# Reshaping a nanobody against human YbeY

The starting design is a 119-residue nanobody that lays all three of its binding loops, the CDRs, against the human endoribonuclease YbeY. Every structure and binding effect described here is computed, and none is measured.

Target sequence: MSLVIRNLQRVIPIRRAPLRSKIEIVRRILGVQKFDLGIICVDNKNIQHINRIYRDRNVPTDVLSFPFHEHLKAGEFPQPDFPDDYNLGDIFLGVEYIFHQCKENEDYNDVLTVTATHGLCHLLGFTHGTEAEWQQMFQKEKAVLDELGRRTGTRLQPLTRGLFGGS

Starting nanobody: EVQLVESGGGVVQPGGSLRLSCAASGFTLSFARLYWYRQAAGIERELIASITIVGLTYYVDSVKGRFTISRDNSENTMYLQMNSLRAEDTGLYYCAARPPGLSPGSPYWGQGTLVTVSS

A model of the two together, with the target as the first chain:
């Protein structure tokens, strides 16, 4: 029942309160507000380390998601057996990586929100390893971001891109 | 090689305290979900406490307010502080850890440390 955002880096100033506010809305849109969620803001060194150890890729990246419910398929809702199972997992948010990839015409806090939303979709079993999976994830991500945008007065684009949407 | 090693178990009187330690090697605890289980004789192992990567805790009702799970990332060690111990707390105590990407059904397990609460 809690969203916790921990900042484990000092390289990029981040404002956790705006991010928390938007991700709380995203959790409500997804119907998962009963589930605990951890977001960990990390620098390039730490996210590269995590990526190397757990994904066998020795590069920094924008987001790494580690679901609590690993057997979940896209569109399924988690079915907890115990109170401890009311947890979606954890999102490592590469705030330094995102800052340096952010374009001049993009709002950094919006890109953080979009990236965290993308990570949250992964925790719910969405993937993009095949074209069908990509389309399913893109549609979900777009629907969530469109609704978030309506509630907050912003225009947000999905991180899941490629052949389908091109943006 | 991945290893979890518990220590700190022993014999204690009712109302006493013990601090269990669980030292990890071969992986870092700082990015893992951490757990303490206990197993009384003839009963299946039960989850009694957990802590997430971000510090969210869970305790089973029978230990809530008496036990505290924690971690020390600089020592790559997790702890269970057990206060106001009761005879019913007697059993084998296991630590477990679930680093990122490991299945919930297949955490790393320690070997267990015995806690006996008796007069």
């Amino acid at each position: 029942m809690s969203l916790v955002i921990r900042n484990l880096q000092r390289v990029i100033p981040i404002r956790r309160a705006p991010l928390r506010s938007k991700i709380e809305i995203v959790r409500r849109i997804l119907g998962v507000q009963k589930f605990d969620l951890g977001i960990i803001c990390v620098d390039n060194k730490n996210i590269q380390h995590i990526n190397r150890i757990y994904r066998d890729r020795n590069v920094p990246t924008d987001v790494l998601s580690f679901p609590f419910h690993e057997h979940l398929k896209a569109g399924e809702f988690p079915q907890p057996d115990f109170p401890d199972d009311y947890n979606l997992g954890d999102i490592f948010l590469g705030v330094e990586y995102i800052f340096h990839q952010c374009k001049e015409n993009e709002d950094y806090n919006d890109v953080l929100t979009v990236t965290a939303t993308h990570g949250l979709c992964h925790l719910l079993g969405f993937t993009h390893g095949t074209e069908a999976e990509w389309q399913q994830m893109f549609q979900k991500e777009k629907a969530v971001l469109d609704e978030l945008g309506r509630r907050t007065g912003t225009r947000l684009q999905p991180l899941t891109r490629g052949l389908f949407g091109g943006s | 090689e991945v290893q979890l090693v518990e220590s700190g178990g022993g014999v204690v009187q009712p109302g006493g305290s013990l601090r269990l330690s669980c030292a990890a090697s071969g992986f870092t605890l700082s990015f893992a979900r951490l757990y303490w289980y206990r197993q009384a004789a003839g009963i299946e192992r039960e989850l009694i406490a957990s802590i997430t990567i971000v510090g969210l805790t869970y305790y089973v009702d029978s230990v809530k307010g008496r036990f505290t799970i924690s971690r020390d990332n600089s020592e790559n060690t997790m702890y269970l502080q057990m206060n106001s111990l009761r005879a019913e707390d007697t059993g084998l105590y296991y630590c477990a850890a679930r680093p990122p990407g490991l299945s919930p059904g297949s955490p790393y397990w320690g070997q267990g440390t015995l806690v006996t609460v008796s007069s």

Residues are numbered sequentially along each chain, without an antibody scheme. In CDR1, F31 rests on target I50 and F92, while R33 forms a salt bridge with target D90. CDR2 covers the target strands carrying V4, R6 and I40, and CDR3 reaches target Y54, F66 and F68.

Each variant makes replacements in the parent, the best nanobody so far.

## 1. T28L, Y35H, V54Q

Problem: Binder V54 sits against target V4, R6, G38 and I40, while T28 and Y35 only graze the target. What do these replacements do?

Solution: Predicted affinity falls sharply, and no reliable pose emerges. A longer, polar glutamine may fit poorly on that largely nonpolar patch, though the other replacements could contribute.

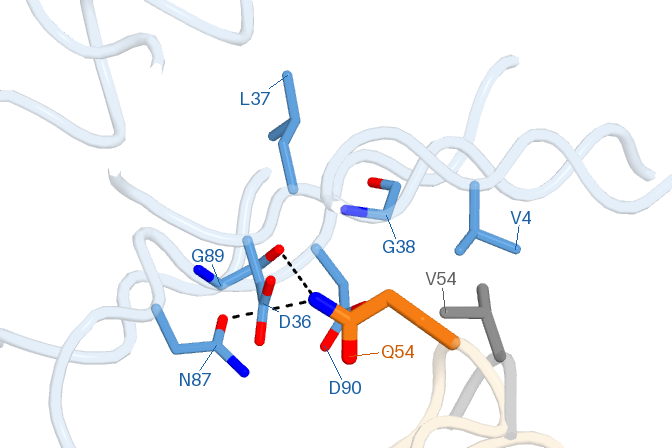
V54Q near target V4, G38 and D90, with the old side chain gray, the new one orange and target residues blue. Dashes in these pictures mark polar contacts in a single prediction; the discussion ignores those that don't recur across predictions.

## 2. T28I, T52L, P104W

Problem: Binder T28 and T52 brush target Y54 and N87 respectively, and P104 leans on target E70. How do larger hydrophobic residues fare?

Solution: The variant badly underperforms in silico. Crowding is possible, but without a dependable pose the cause stays open.

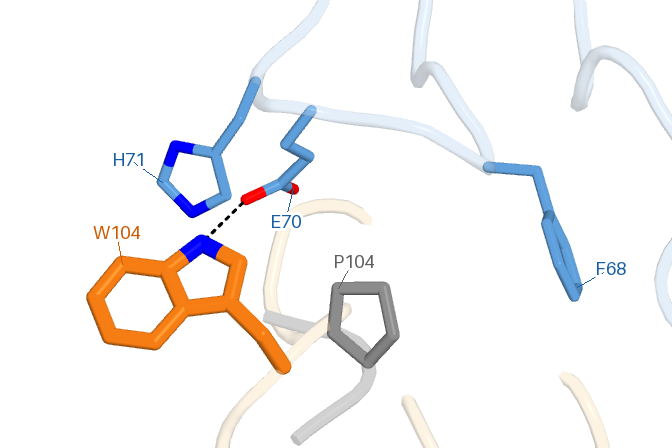
P104W beside target F68, E70 and H71.

## 3. P100I, L102Y, S103K

Problem: Binder P100 lies on target Y54 and F66, while L102 and S103 skim target E70. What comes of rewriting this stretch of CDR3?

Solution: Computed binding goes up greatly, making this the parent. I100 keeps proline's partners and adds target F92, while Y102 and K103 remain peripheral. Isoleucine plausibly fills the aromatic patch better, although its effect is not isolated.

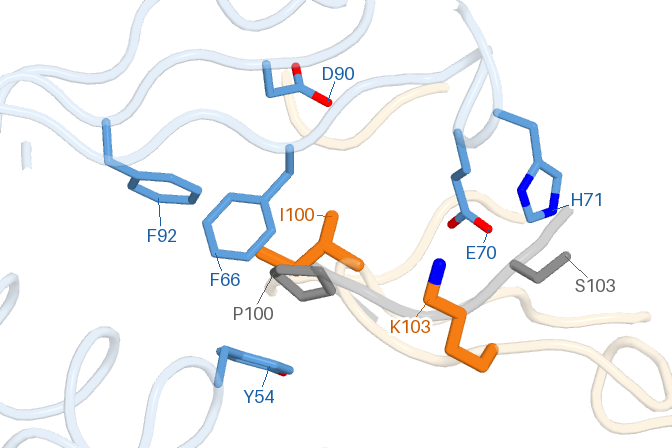
P100I and S103K with target Y54, F66, E70 and F92.

## 4. L56Y, R98Y, K103N

Problem: Binder L56 covers target S2, V4 and D36, R98 hydrogen-bonds to the backbone of target F68, and K103 grazes target E70. Do two tyrosines and an asparagine suit these sites?

Solution: The combination is predicted to be strongly deleterious, with no convincing placement. Losing arginine's backbone bond or crowding CDR2 could be responsible.

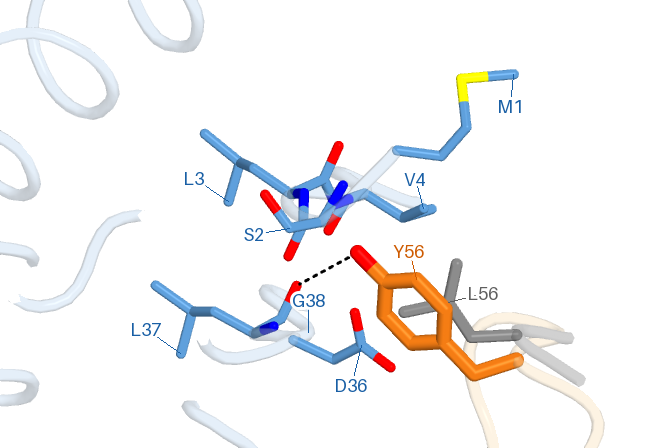
L56Y near target S2, V4 and D36.

## 5. L56V, Y102V

Problem: Binder L56 contacts target S2, V4 and D36, and Y102 lightly meets target E70. What if both shrink to valine?

Solution: Predicted affinity falls. V56 hardly reaches leucine's partners, suggesting it is too short. Binder R33 also loses its bond to the backbone of target F66.

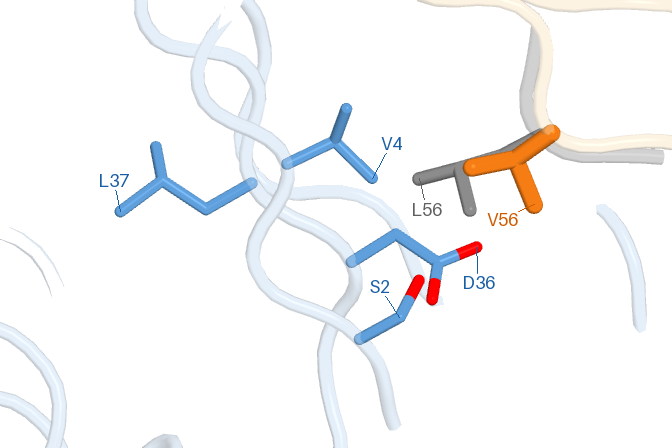
L56V with target S2, V4 and D36.

## 6. F31W, Y35F, I100F

Problem: Binder F31 touches target I50 and F92, I100 touches target Y54, F66 and F92, and Y35 skims target F68 and D84. How does this aromatic set compare?

Solution: It underperforms in silico, even though W31 adds target L8 and F100 adds target I50, L64 and S65. Binder L56 leaves target S2, but the contacts offer no clear explanation.

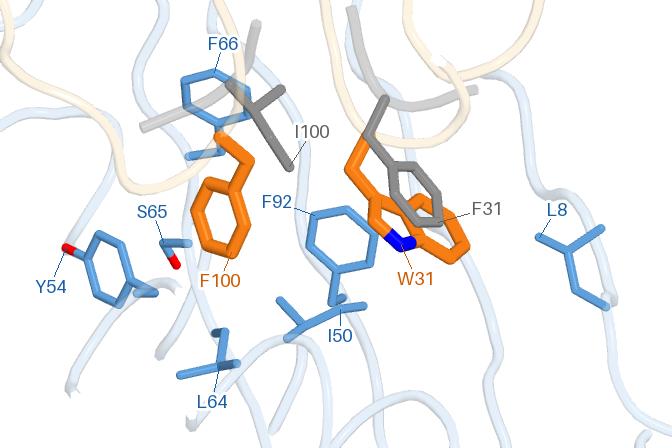
I100F and F31W among target L8, I50, Y54, F66 and F92.

## 7. R33Y, I100L

Problem: Binder R33 pairs with target D90, lies on F68 and bonds to the F66 backbone. Binder I100 meets target Y54, F66 and F92. What do tyrosine and leucine change?

Solution: The pair is predicted to be about neutral, and the parent stays. L100 keeps the same partners, while Y33 rests on target F68 and hydrogen-bonds to D90, perhaps compensating for the lost salt bridge. The two effects might also cancel.

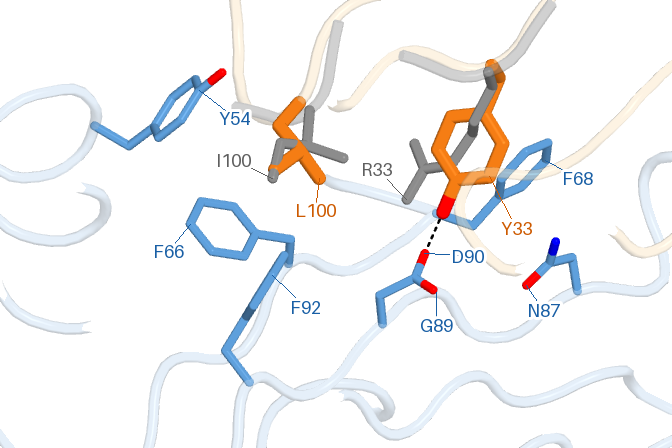
R33Y and I100L with target Y54, F66, F68 and D90.

## 8. L56N, I100V

Problem: Binder L56 lies across target S2, V4 and D36, and I100 sits on the aromatic patch. What happens when the first turns polar and the second shortens?

Solution: Computed binding goes down steeply, leaving the pose uncertain. Both replacements remove hydrophobic surface, which may loosen two anchors at once.

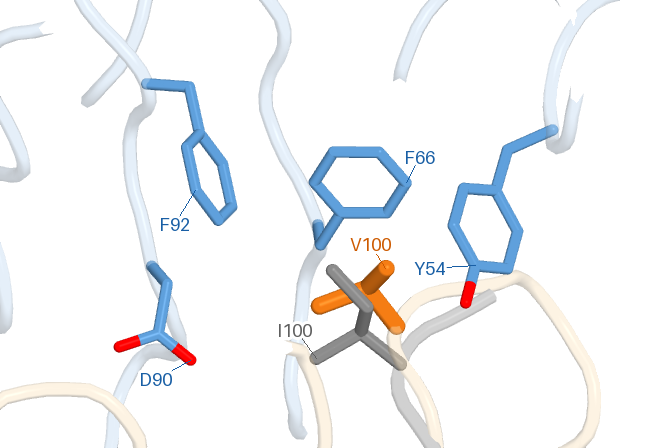
I100V near target Y54, F66 and F92.

## 9. S30R, R33Y, I100P

Problem: Binder S30 has no stable partner, R33 engages target F66, F68 and D90, and I100 meets target Y54, F66 and F92. How does proline's return go in this company?

Solution: Predicted affinity falls. Y33 hydrogen-bonds to target N87 and D90, R30 makes only glancing contact, and P100 misses target F92. That loss may matter, though binder L47 also leaves target D84.

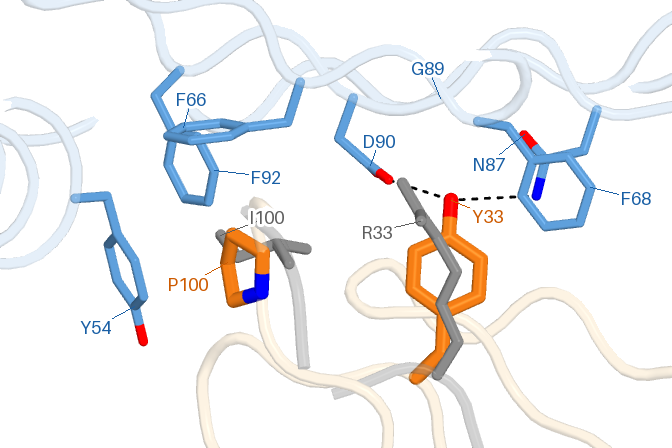
R33Y and I100P with target F66, N87, D90 and F92.

## 10. I53E, R98Q, G101Y

Problem: Binder I53 touches target D90 and bonds through its backbone to target R6. Binder R98 holds the target's F68 backbone, and G101 brushes target Y54 and F66. What follows from changing all three?

Solution: The variant is predicted to be highly deleterious and has no trustworthy pose. Glutamate may be repelled by target D90, and glutamine may lack arginine's reach.

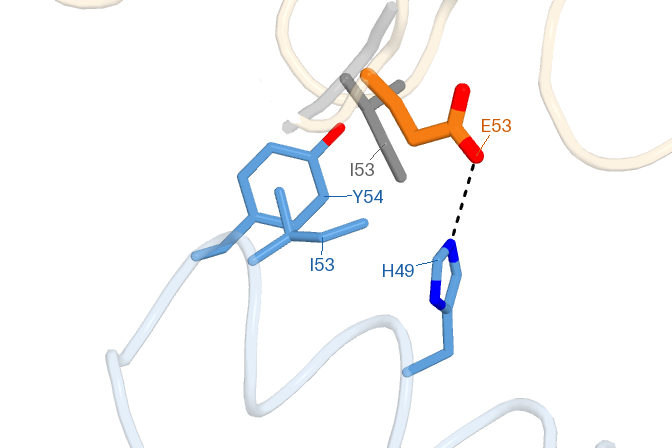
Binder I53E with target H49, I53 and Y54, the old binder overlaid on the new pose.

## 11. I53F, R98N, G101M

Problem: Binder I53 again starts against target R6 and D90, R98 against target F68, and G101 near target Y54 and F66. Does a different trio fit?

Solution: Computed binding drops heavily, with no settled pose. No acid is introduced, so repulsion cannot explain both variants. Each disturbs I53, removes R98 and enlarges G101, any of which could matter.

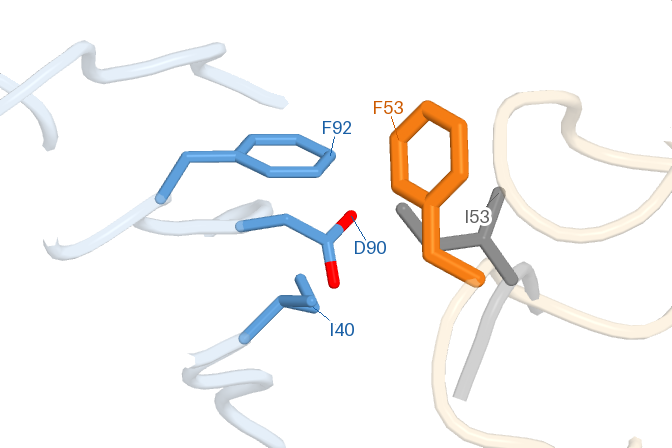
I53F beside target I40, D90 and F92.

## 12. G55D, L56I

Problem: Binder G55 makes no lasting contact, and L56 rests on target S2, V4 and D36. What do an acid and a leucine isomer bring?

Solution: Predicted affinity rises, and both replacements carry forward. D55 forms a salt bridge with target R6, while I56 retains leucine's partners. The new charge pair is the likeliest reason, though it is not tested alone.

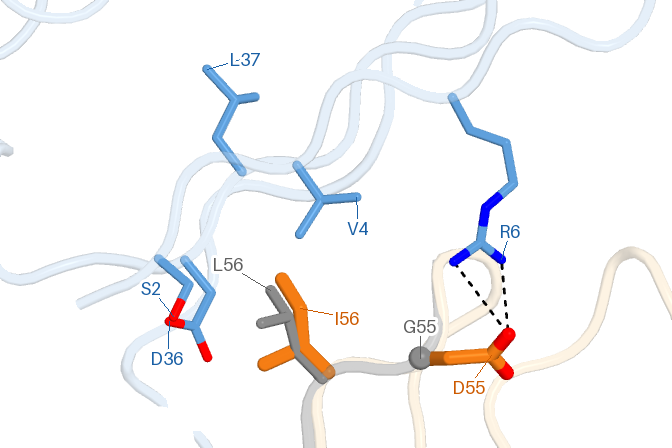
L56I and G55D with target S2, V4, R6 and D36.

## 13. F31W, I100L

Problem: Binder F31 meets target I50 and F92, and I100 meets target Y54, F66 and F92. How do two conservative replacements behave?

Solution: They underperform in silico. W31 trades target I50 for L8, and L100 keeps its partners. Binder I53 slips off target I40 and F92, hinting at disturbed packing nearby.

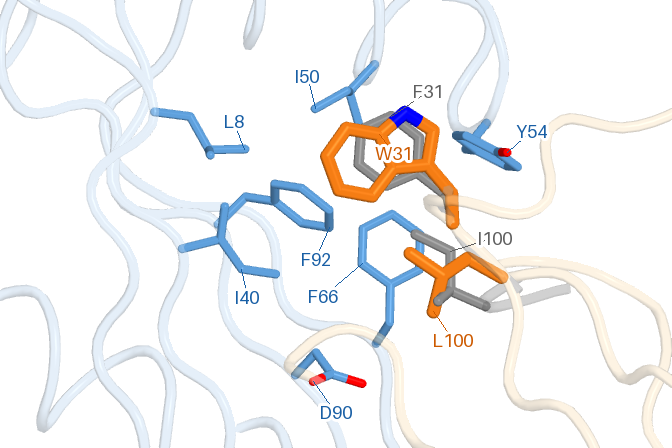
I100L and F31W among target L8, I40, I50 and F92.

## 14. F31I, I100L

Problem: Binder F31 lies on target I50 and F92, with I100 on the adjoining aromatic patch. What if isoleucine replaces the ring, alongside leucine at 100?

Solution: Predicted affinity falls a long way. I31 rests only on target Y54, and binder R71 approaches the similarly charged target R6. Since this variant differs from the previous one only at 31, a ring seems preferable there.

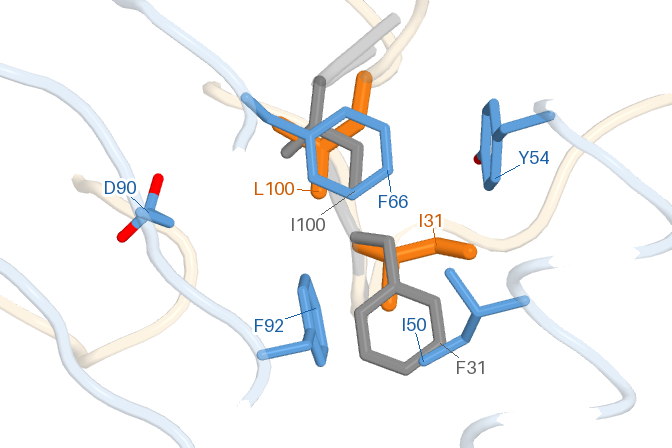
I100L and F31I with target I50, Y54 and F92.

## 15. F31D, D55Y, G101Y

Problem: Binder F31 contacts target I50 and F92, D55 pairs with target R6, and G101 skims target Y54, F66 and E70. What does redistributing charge and rings do?

Solution: Computed binding goes down. D31 hydrogen-bonds to target Y54 and Y101 leans on it, while Y55 touches target R6 without a salt bridge. These contacts probably cannot repay the lost charge pair and F31 packing.

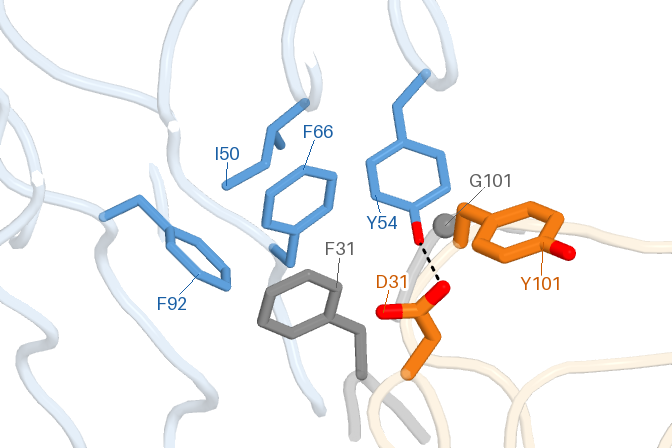
F31D and G101Y near target I50, Y54, F66 and F92.

## 16. F31W, Y58K, I100L

Problem: Binder Y58 lies against target P83 and D84, while F31 and I100 share target F92. How does lysine combine with the replacements of variant 13?

Solution: The set is predicted to be deleterious. K58 gains a salt bridge to target D36 and hydrogen bonds to the target backbone at P83 and Y86. However, binder I53 again loses target I40 and F92, which may outweigh them.

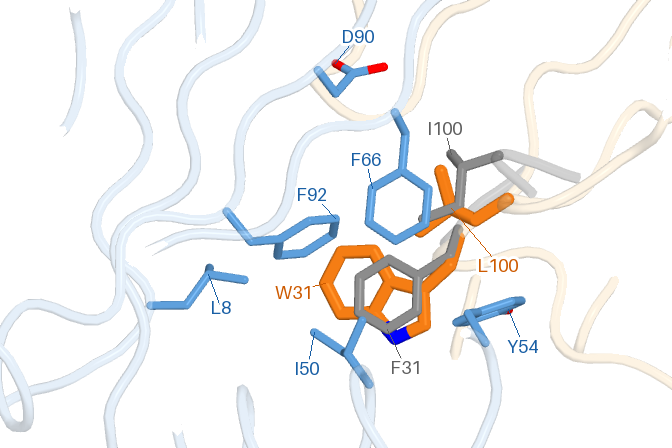
I100L and F31W with target L8, Y54, F66 and F92.

## 17. R33K, R98F, I100V

Problem: Binder R33 engages target F66, F68 and D90, R98 holds target F68, and I100 covers the aromatic patch. Can lysine, phenylalanine and valine stand in?

Solution: The variant underperforms severely in silico and cannot be placed with confidence. Losing both arginines' hydrogen bonds while trimming position 100 is a plausible cause.

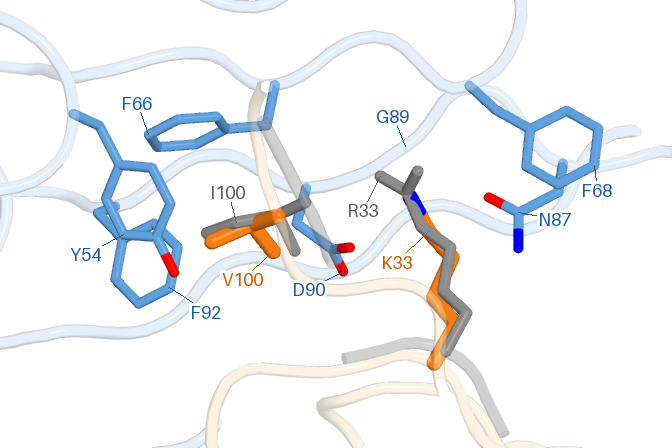
I100V and R33K near target F66, F68, D90 and F92.

## 18. F31W, R33Y, Y58K

Problem: Binder F31 meets target I50 and F92, R33 meets target F66, F68 and D90, and Y58 meets target P83 and D84. What do these familiar replacements do together?

Solution: They outperform the parent in silico and are kept. W31 spans target L8, Y54 and F92, and Y33 rests on target F68 and hydrogen-bonds to D90. K58 again links to target D36, P83 and Y86. Unlike variant 16, this one has Y33 and I100 and preserves binder I53's packing, so context appears to matter.

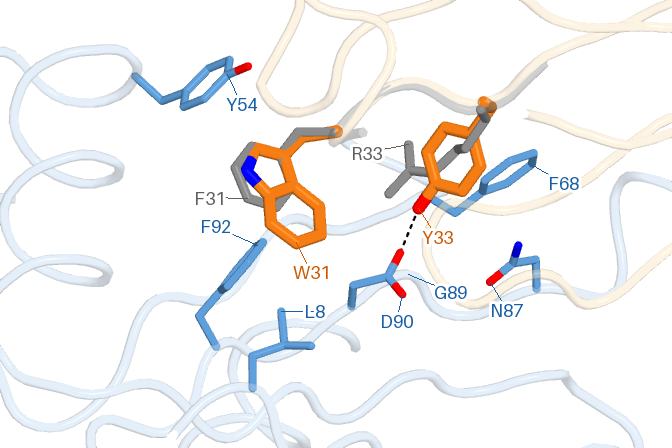
R33Y and F31W among target L8, Y54, F68, D90 and F92.

## 19. K58Y, I100L, P104L

Problem: Binder K58 bonds to target D36, P83 and Y86, I100 sits on the aromatic patch, and P104 has no regular partner. What does restoring tyrosine with two leucines do?

Solution: Predicted affinity falls. Y58 returns to target P83 and D84 without lysine's bonds, L100 keeps its partners, and L104 finds none. Binder W31 loses target L8, and binder I53 loses target I40 and F92, so both polar and packing losses may contribute.

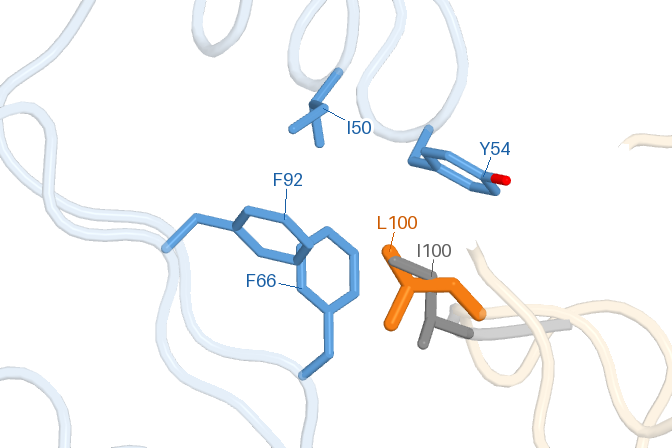
I100L beside target I50, Y54, F66 and F92.

## What YbeY wants from a binder

Variant 18 is the best design, with a confidently modelled interface and predicted binding far above the start. It carries F31W, R33Y, G55D, L56I, Y58K, P100I, L102Y and S103K.

Final nanobody: EVQLVESGGGVVQPGGSLRLSCAASGFTLSWAYLYWYRQAAGIERELIASITIVDITKYVDSVKGRFTISRDNSENTMYLQMNSLRAEDTGLYYCAARPIGYKPGSPYWGQGTLVTVSS

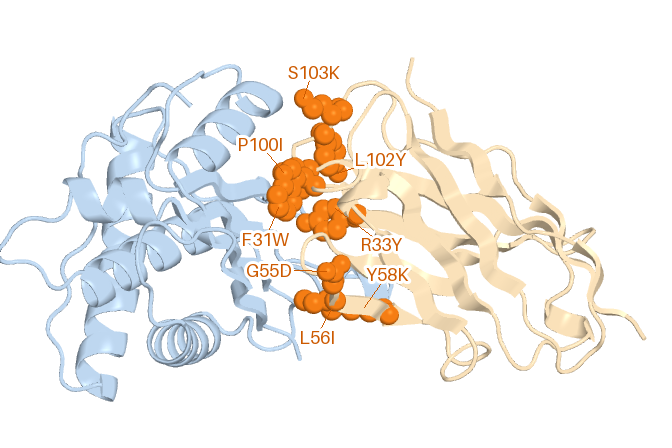
The final complex, with the target pale blue, the binder pale orange and side chains that differ from the start as orange spheres.

Because replacements come in groups, preferences at single positions are inferences. The predictions favor an aromatic residue at binder position 31 and isoleucine at 100, together covering target Y54, F66 and F92. They also favor branched hydrophobic residues at binder positions 53, 54 and 56, over the target's strands.

Around this core, they favor matched polar partners: binder D55 with target R6, binder K58 with target D36, a hydrogen-bond donor such as tyrosine or arginine at 33 for target D90, and binder R98 for the target's F68 backbone.

The predictions disfavor variants that put polar residues on the CDR2 hydrophobic sites, shorten 56 or 100, remove the ring at 31 or replace R98. Even leucine at 100, which keeps isoleucine's contacts, never appears in a variant that raises predicted affinity.